Designing an antibody against a DUF1279 domain-containing protein

How does an antibody grip a surface where charged and greasy side chains sit side by side? That was the problem posed by this DUF1279 domain-containing protein from Actinomycetota. Its C-terminal helix mixed lysine, arginine and glutamate with methionine, leucine and alanine, while nearby loops offered backbone groups for hydrogen bonding.

The target sequence: MKTPVKPRPNILWRMFVLGGVGSMVAVSVDDNAWEALDEATGGAVDRDTVRATTVGLFGLHLVESLIVWRSARKAGLDRPGKWARAALLWGFPVMRRVRKARRMELAA

The starting antibody Fv: VH: QVQLQESGPGLVKPSETLSLTCTVSGGSIDNEDYLWTWIRQSPGKGLEWIGHIESSGYTNYNPSLKSRLTISIDTSKTQFSLKLSSVTAADTAIYYCVRVDASTRERIWGQGTMVTVSS VL: DIQMTQSPSSLSASVGDRVTITCQASQDVDTNLNWYQQKPGKAPKLLIYDASTLQTGVPSRFSGSGSGTDFTFTISSLQPEDIATYFCQHVGASSKAFGGGTKVEIK

Predicted complex (target, then binder):
Amino acid sequence: MKTPVKPRPNILWRMFVLGGVGSMVAVSVDDNAWEALDEATGGAVDRDTVRATTVGLFGLHLVESLIVWRSARKAGLDRPGKWARAALLWGFPVMRRVRKARRMELAA
Amino acid sequence: QVQLQESGPGLVKPSETLSLTCTVSGGSIDNEDYLWTWIRQSPGKGLEWIGHIESSGYTNYNPSLKSRLTISIDTSKTQFSLKLSSVTAADTAIYYCVRVDASTRERIWGQGTMVTVSS
Amino acid sequence: DIQMTQSPSSLSASVGDRVTITCQASQDVDTNLNWYQQKPGKAPKLLIYDASTLQTGVPSRFSGSGSGTDFTFTISSLQPEDIATYFCQHVGASSKAFGGGTKVEIK
């Protein structure tokens, strides 16, 4: 079965995001996770830096989600909200994919 | 140089199926940026987009024709085709196949073939 | 579902005249509109996409403008080789409707 361009990135990217963001959030909010990281790195990592980076990452995903939503609506793509949610979850690859979908649909 | 050529019967009886094939020569058919497109033009009237198929096999059809329409692609023969069932006189037109490059907007048109629906 | 109303259906003008053709969409189509030129016995040629962007190799005397529902195509100085029928086309994910065409002739 052949399908159109979809918002969701490949499984490897999705696993990377879940593991990476999950770890950053755990370190940011769970003292046990932080202590494990602090101990494993010999104090090389600053917790406030991890927290700031995590907040920045969520902010970036929100901005990307809004850009993707607007791009999908402008092109008349089906379900712009689905595109926006994918960008919120998975970030940059969804922007590349919405540009591809838009280009294909508006070229004819 | 890439060329597209339409082939099929020029005369089709009402209620039968119109079947056309577009043969692509001088280039590959499996590029992901290409839209393999059918457009028709009634004598003395404007243009009508029929539909297209991507190299992946994904199709997009004109809603007014969708119930009667099948577009397919055969990468091994470098061809794509059109079947339109239950034709009437309203389906009489010049039929064009077109390769649309979605990245550049470049279009390569076939020569066009006249199809008349008549008893 | 989107219908394109193109006017006029035909016009005659002298070489050097400014020619204006309009298209009106039945719904807001943003800037998702193309303009084509078709000379007798030939397939259409894309001139303008995205309402106002000239396709590569198209002379600068051709231009387009508009957004939403009202669109204008202009030939700034009509040339003898511009005798053709001109079409607008809405392009969207589920609709690719053409206007009825405007035949341009030289007086």

All structures and outcomes described here were computed from predictions of the interface, and none was measured. Numbering runs sequentially along each chain, without an antibody scheme. Antibody residues are marked heavy or light, and all others belong to the target. Each variant was made from the parent, the best design up to that point, and replaced it only if the prediction improved.

1. The first variant combined heavy E106→S + light G92→N. The glutamate, in CDR-H3, had no lasting contact with the target, and the glycine, in CDR-L3, only grazed A75, E105 and L106. The pair was predicted to strengthen binding and became the parent. The serine stayed clear of the target, while the asparagine rested against G76 and heavy L35 reached A107, although light V91 lost A108. The new packing may have helped, but neither mutation was tested alone.

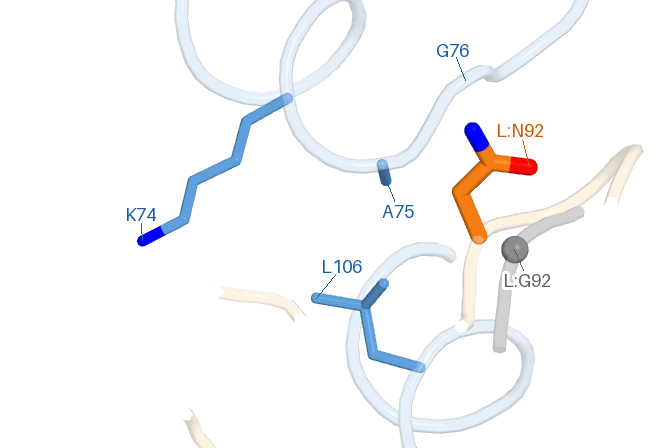
Light G92→N beside target K74, A75, G76 and L106, with the old side chain gray, the new one orange and target residues blue. In every panel, a dashed line is a polar contact in that particular model; the text follows the consensus of the predictions, so the two can differ.

2. Next came heavy L35→A + light S94→K. The CDR-H1 leucine lay against M104, A107 and A108, and the CDR-L3 serine brushed G76. Predicted affinity held level. The alanine scarcely reached M104 and A108, whereas the lysine settled against G76, so a loss and a gain may have cancelled.

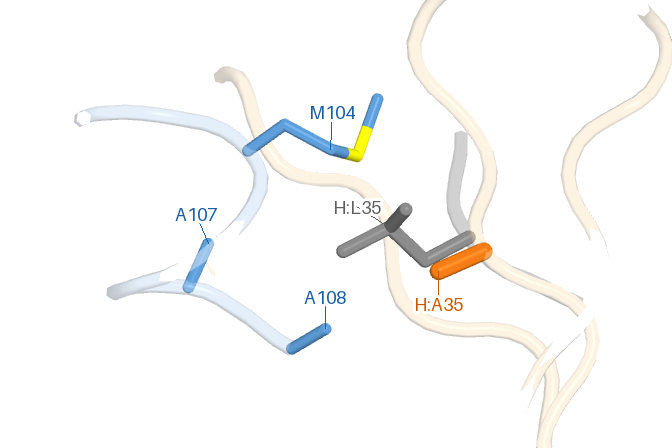
Heavy L35→A with target M104, A107 and A108.

3. Heavy S56→Q lengthened a CDR-H2 residue that leaned on K2. The modelled interface was about as good as before. Glutamine met the same lysine, and its extra reach found no new partner.

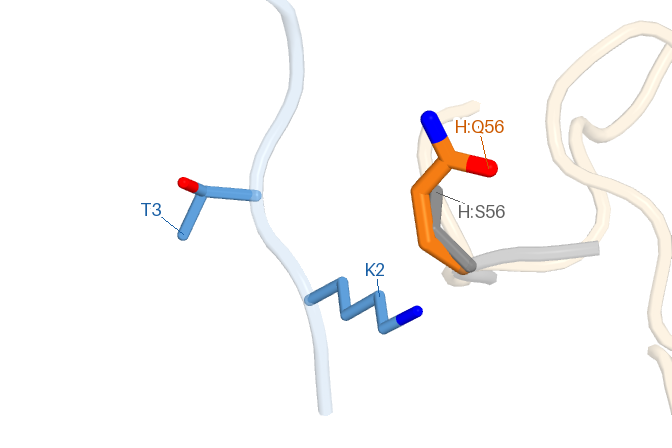
Heavy S56→Q near target K2 and T3.

4. Light D30→N removed a negative charge from CDR-L1, where the aspartate lay against K74. Expected affinity hardly moved. Asparagine kept that contact, which suggested that the charge had contributed little, even beside a lysine.

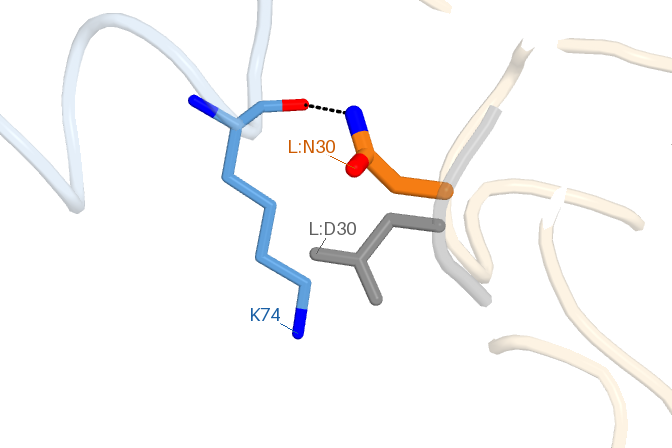
Light D30→N beside target K74.

5. Heavy D33→F put an aromatic ring in CDR-H1, in place of an aspartate salt-bridged to R103. Predicted binding was essentially unchanged. The bridge disappeared and the ring packed against K100, perhaps an even exchange.

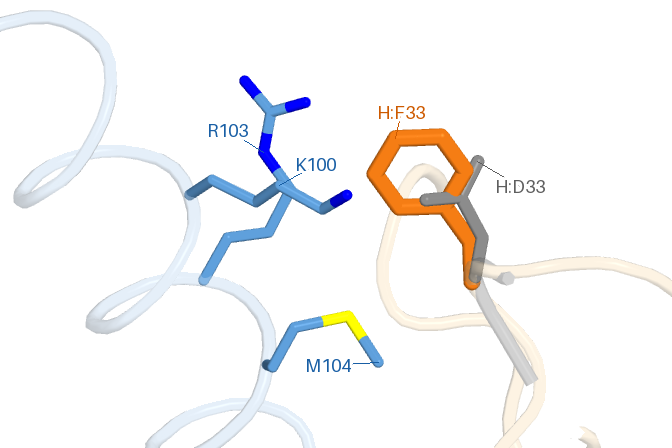
Heavy D33→F with target K100, R103 and M104.

6. Heavy R107→N shortened a CDR-H3 arginine that hydrogen-bonded to the backbone of target A107 and A108. Predicted affinity stayed much the same. The asparagine made no stable contact, and heavy L35 also lost both alanines. A new hydrogen bond from light K96 to the E105 backbone may have compensated in part.

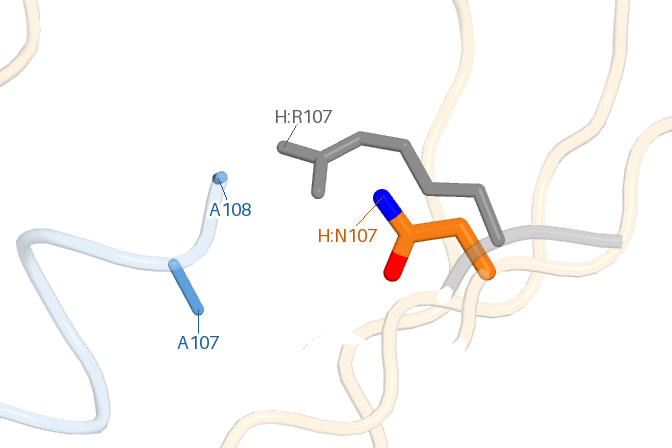
Heavy R107→N near target A107 and A108.

7. Heavy D33→R reversed the charge of the aspartate paired with R103. The modelled interface neither improved nor deteriorated. The new arginine only skimmed M104. Since the salt bridge had again gone without a net penalty, it was probably worth little, as is common for ion pairs exposed to water.

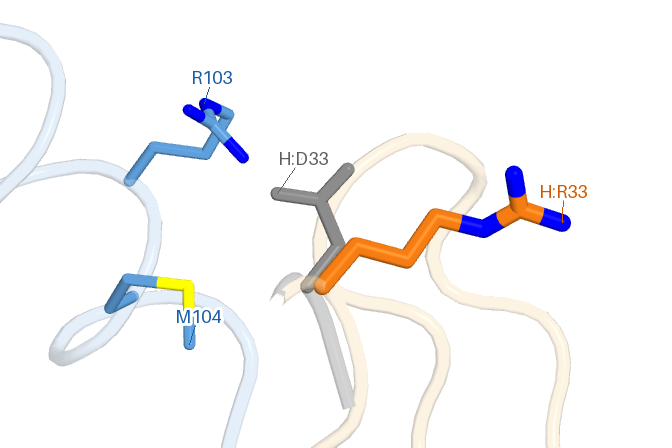
Heavy D33→R with target R103 and M104.

8. Light D50→V placed a hydrophobic side chain at a CDR-L2 position with no regular target partner. No real change in affinity was expected. The valine found no partner either. Elsewhere, heavy H52 gained a hydrogen bond to E105 while some packing against A107 and K74 was lost, possibly balancing out.

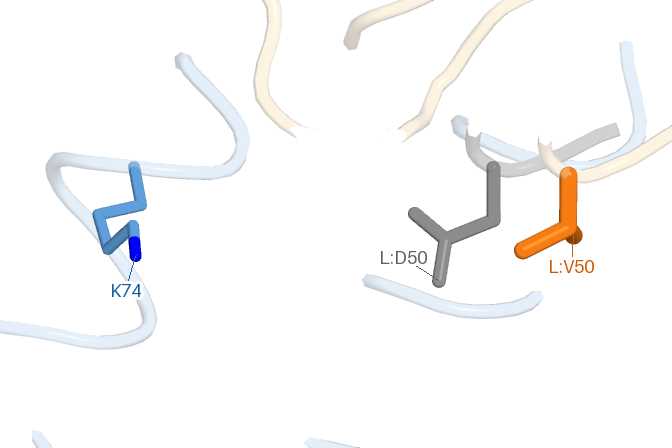
Light D50→V shown with target K74.

9. Light N92→R replaced the CDR-L3 asparagine that rested on G76. Predicted binding remained comparable to the parent's. Arginine hydrogen-bonded to the backbone of R73 and K74 and lay along K74, but the bonds from heavy N60 to E105 and from light A93 to A75 vanished. Hydrogen bonds seemed simply to have been traded.

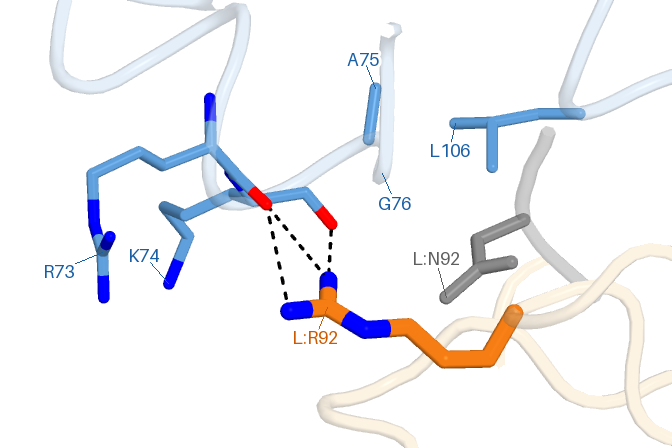
Light N92→R beside target R73, K74, A75, G76 and L106.

10. Heavy Y58→W enlarged the CDR-H2 ring that sat against P4. Expected affinity was about the same. Tryptophan covered the same proline, suggesting that either aromatic face could serve there.

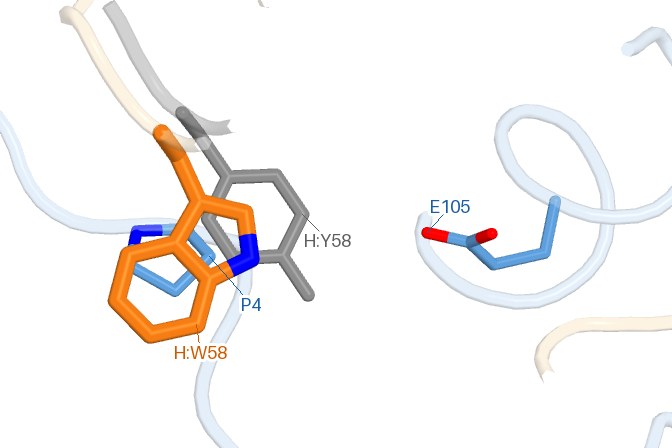
Heavy Y58→W with target P4 and E105.

11. Light N32→K altered a CDR-L1 asparagine that hydrogen-bonded to the K74 backbone and touched L106. The mutation was predicted to weaken binding and was dropped. Lysine preserved both interactions, though light D30 lost its contact with K74. The contacts explained little, but a longer, positive side chain may have been awkward so near a target lysine.

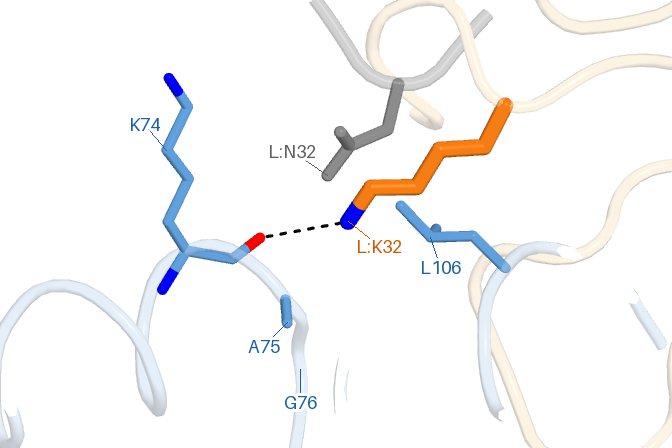
Light N32→K near target K74, A75, G76 and L106.

12. Heavy G57→E added an acidic side chain to a CDR-H2 glycine that had no consistent target contact. Predicted affinity neither rose nor fell appreciably. The glutamate just grazed M1. Heavy Y58 and light K96 gained hydrogen bonds to E105, and the contacts did not explain why these brought no benefit.

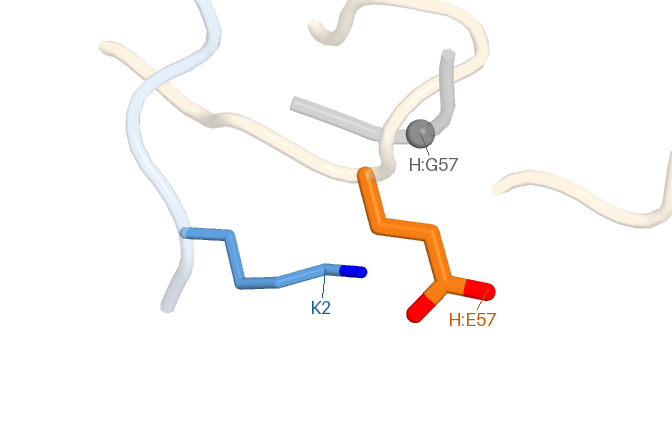
Heavy G57→E shown with target K2.

13. Heavy E32→D + heavy Y34→N trimmed two CDR-H1 residues, a glutamate salt-bridged to K100 and a tyrosine at the fringe of M104. The modelled interface fared about as well as the parent's. The aspartate only brushed K100 and M104, and the asparagine remained marginal. This salt bridge also looked dispensable, although the paired mutation left that uncertain.

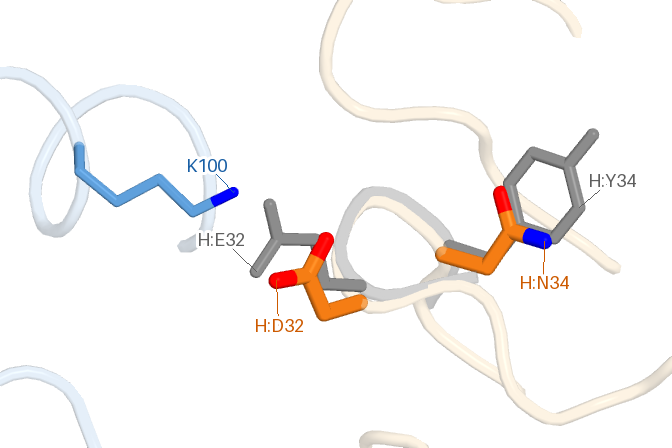
Heavy E32→D + heavy Y34→N with target K100.

14. Heavy D33→W exchanged the aspartate bridged to R103 for the largest aromatic side chain. Predicted affinity rose, and this variant became the parent. Tryptophan spread across K100, R103 and M104, and the backbone of heavy S103 gained a hydrogen bond to target R103. Lysine and arginine have long hydrocarbon stems, which with methionine can form a nonpolar patch. The broad indole probably covered that patch more fully than phenylalanine or arginine had.

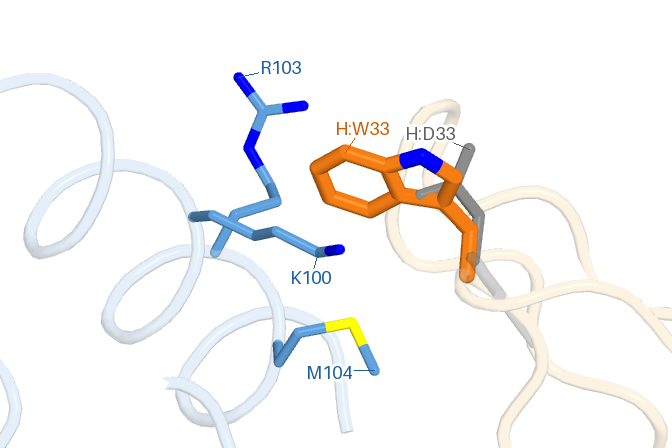
Heavy D33→W with target K100, R103 and M104.

15. Heavy E54→I replaced a CDR-H2 glutamate that pressed against M104. The mutation was expected to enhance affinity and was carried into the new parent. Isoleucine contacted both P4 and M104, while heavy H52 and heavy Y58 gained hydrogen bonds to E105. Burying a carboxylate against methionine is costly, so a hydrocarbon side chain probably suited this spot better.

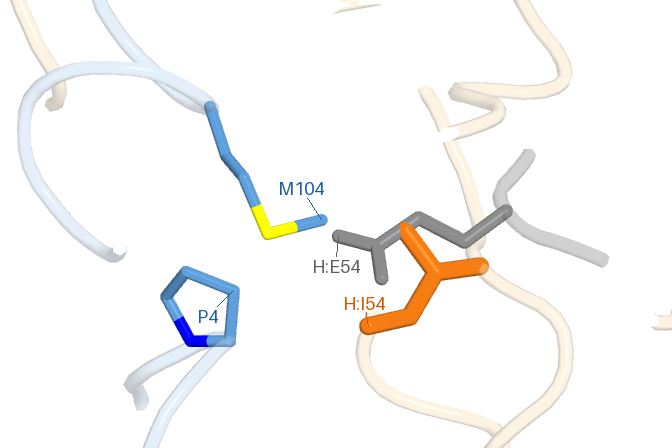
Heavy E54→I near target P4 and M104.

16. Heavy Y58→R changed the tyrosine that by now lay against K2, T3, P4 and E105 and hydrogen-bonded to that glutamate. The modelled interface deteriorated sharply, and the parent was kept. Arginine bonded to the T3 backbone but ran up against the positive K6, and heavy I54 lost M104. Since tryptophan had been tolerated in an earlier parent, the likely causes were the missing ring over P4 and charge repulsion.

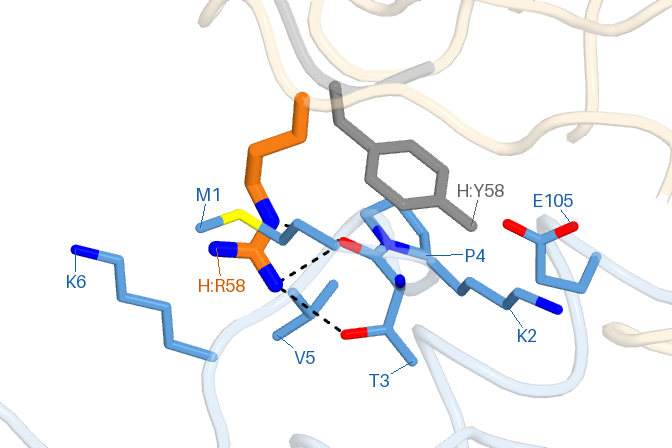
Heavy Y58→R with target M1 through K6 and E105.

17. Light A93→W enlarged a CDR-L3 alanine that nestled among G76, L77 and E105 and shared a backbone hydrogen bond with A75. It was predicted to diminish binding and was not kept. Tryptophan retained those contacts and added K2 and D78, while light N92 lost A75. The contacts alone did not account for the decline, though the added bulk may have strained a close fit.

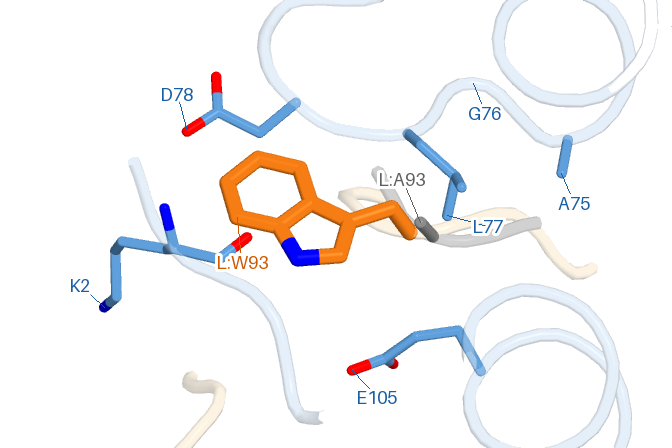
Light A93→W beside target K2, A75, G76, L77, D78 and E105.

The best design overall was variant 15, carrying heavy D33→W + heavy E54→I + heavy E106→S + light G92→N. Its predicted binding was far stronger than that of the starting antibody, although the interface was modelled with only moderate confidence.

The final sequence: VH: QVQLQESGPGLVKPSETLSLTCTVSGGSIDNEWYLWTWIRQSPGKGLEWIGHIISSGYTNYNPSLKSRLTISIDTSKTQFSLKLSSVTAADTAIYYCVRVDASTRSRIWGQGTMVTVSS VL: DIQMTQSPSSLSASVGDRVTITCQASQDVDTNLNWYQQKPGKAPKLLIYDASTLQTGVPSRFSGSGSGTDFTFTISSLQPEDIATYFCQHVNASSKAFGGGTKVEIK

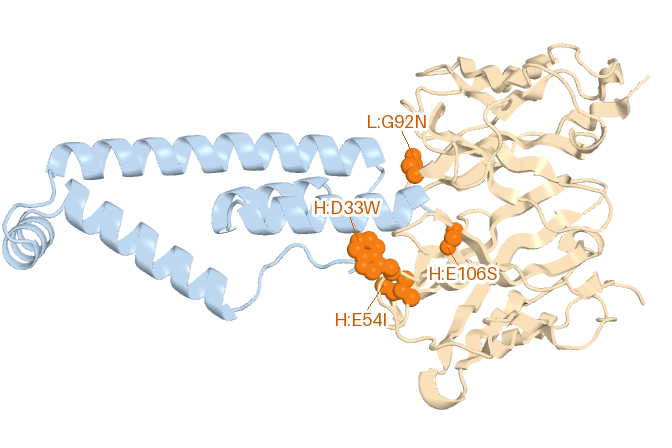
The whole final complex, with the target pale blue, the antibody pale orange and side chains that differ from the start as orange spheres.

So what did this target want? The predictions favored nonpolar cover around M104, despite the surrounding charges: a broad tryptophan at heavy 33 across K100, R103 and M104, an isoleucine at heavy 54 spanning M104 and P4, and an aromatic ring at heavy 58 over P4. Polar partners completed the final model, with heavy H52, heavy Y58, heavy N60 and light K96 engaging E105. On the light chain, the predictions preferred a small alanine at 93, its backbone bonded to A75, and a neutral asparagine at 32 beside L106. Light N92 and heavy S106 were supported only as a pair.

The changes to avoid were arginine at heavy 58, lysine at light 32 and a bulky ring at light 93. Salt bridges from CDR-H1 appeared to add little predicted affinity, and reaching more target residues did not by itself make a better design.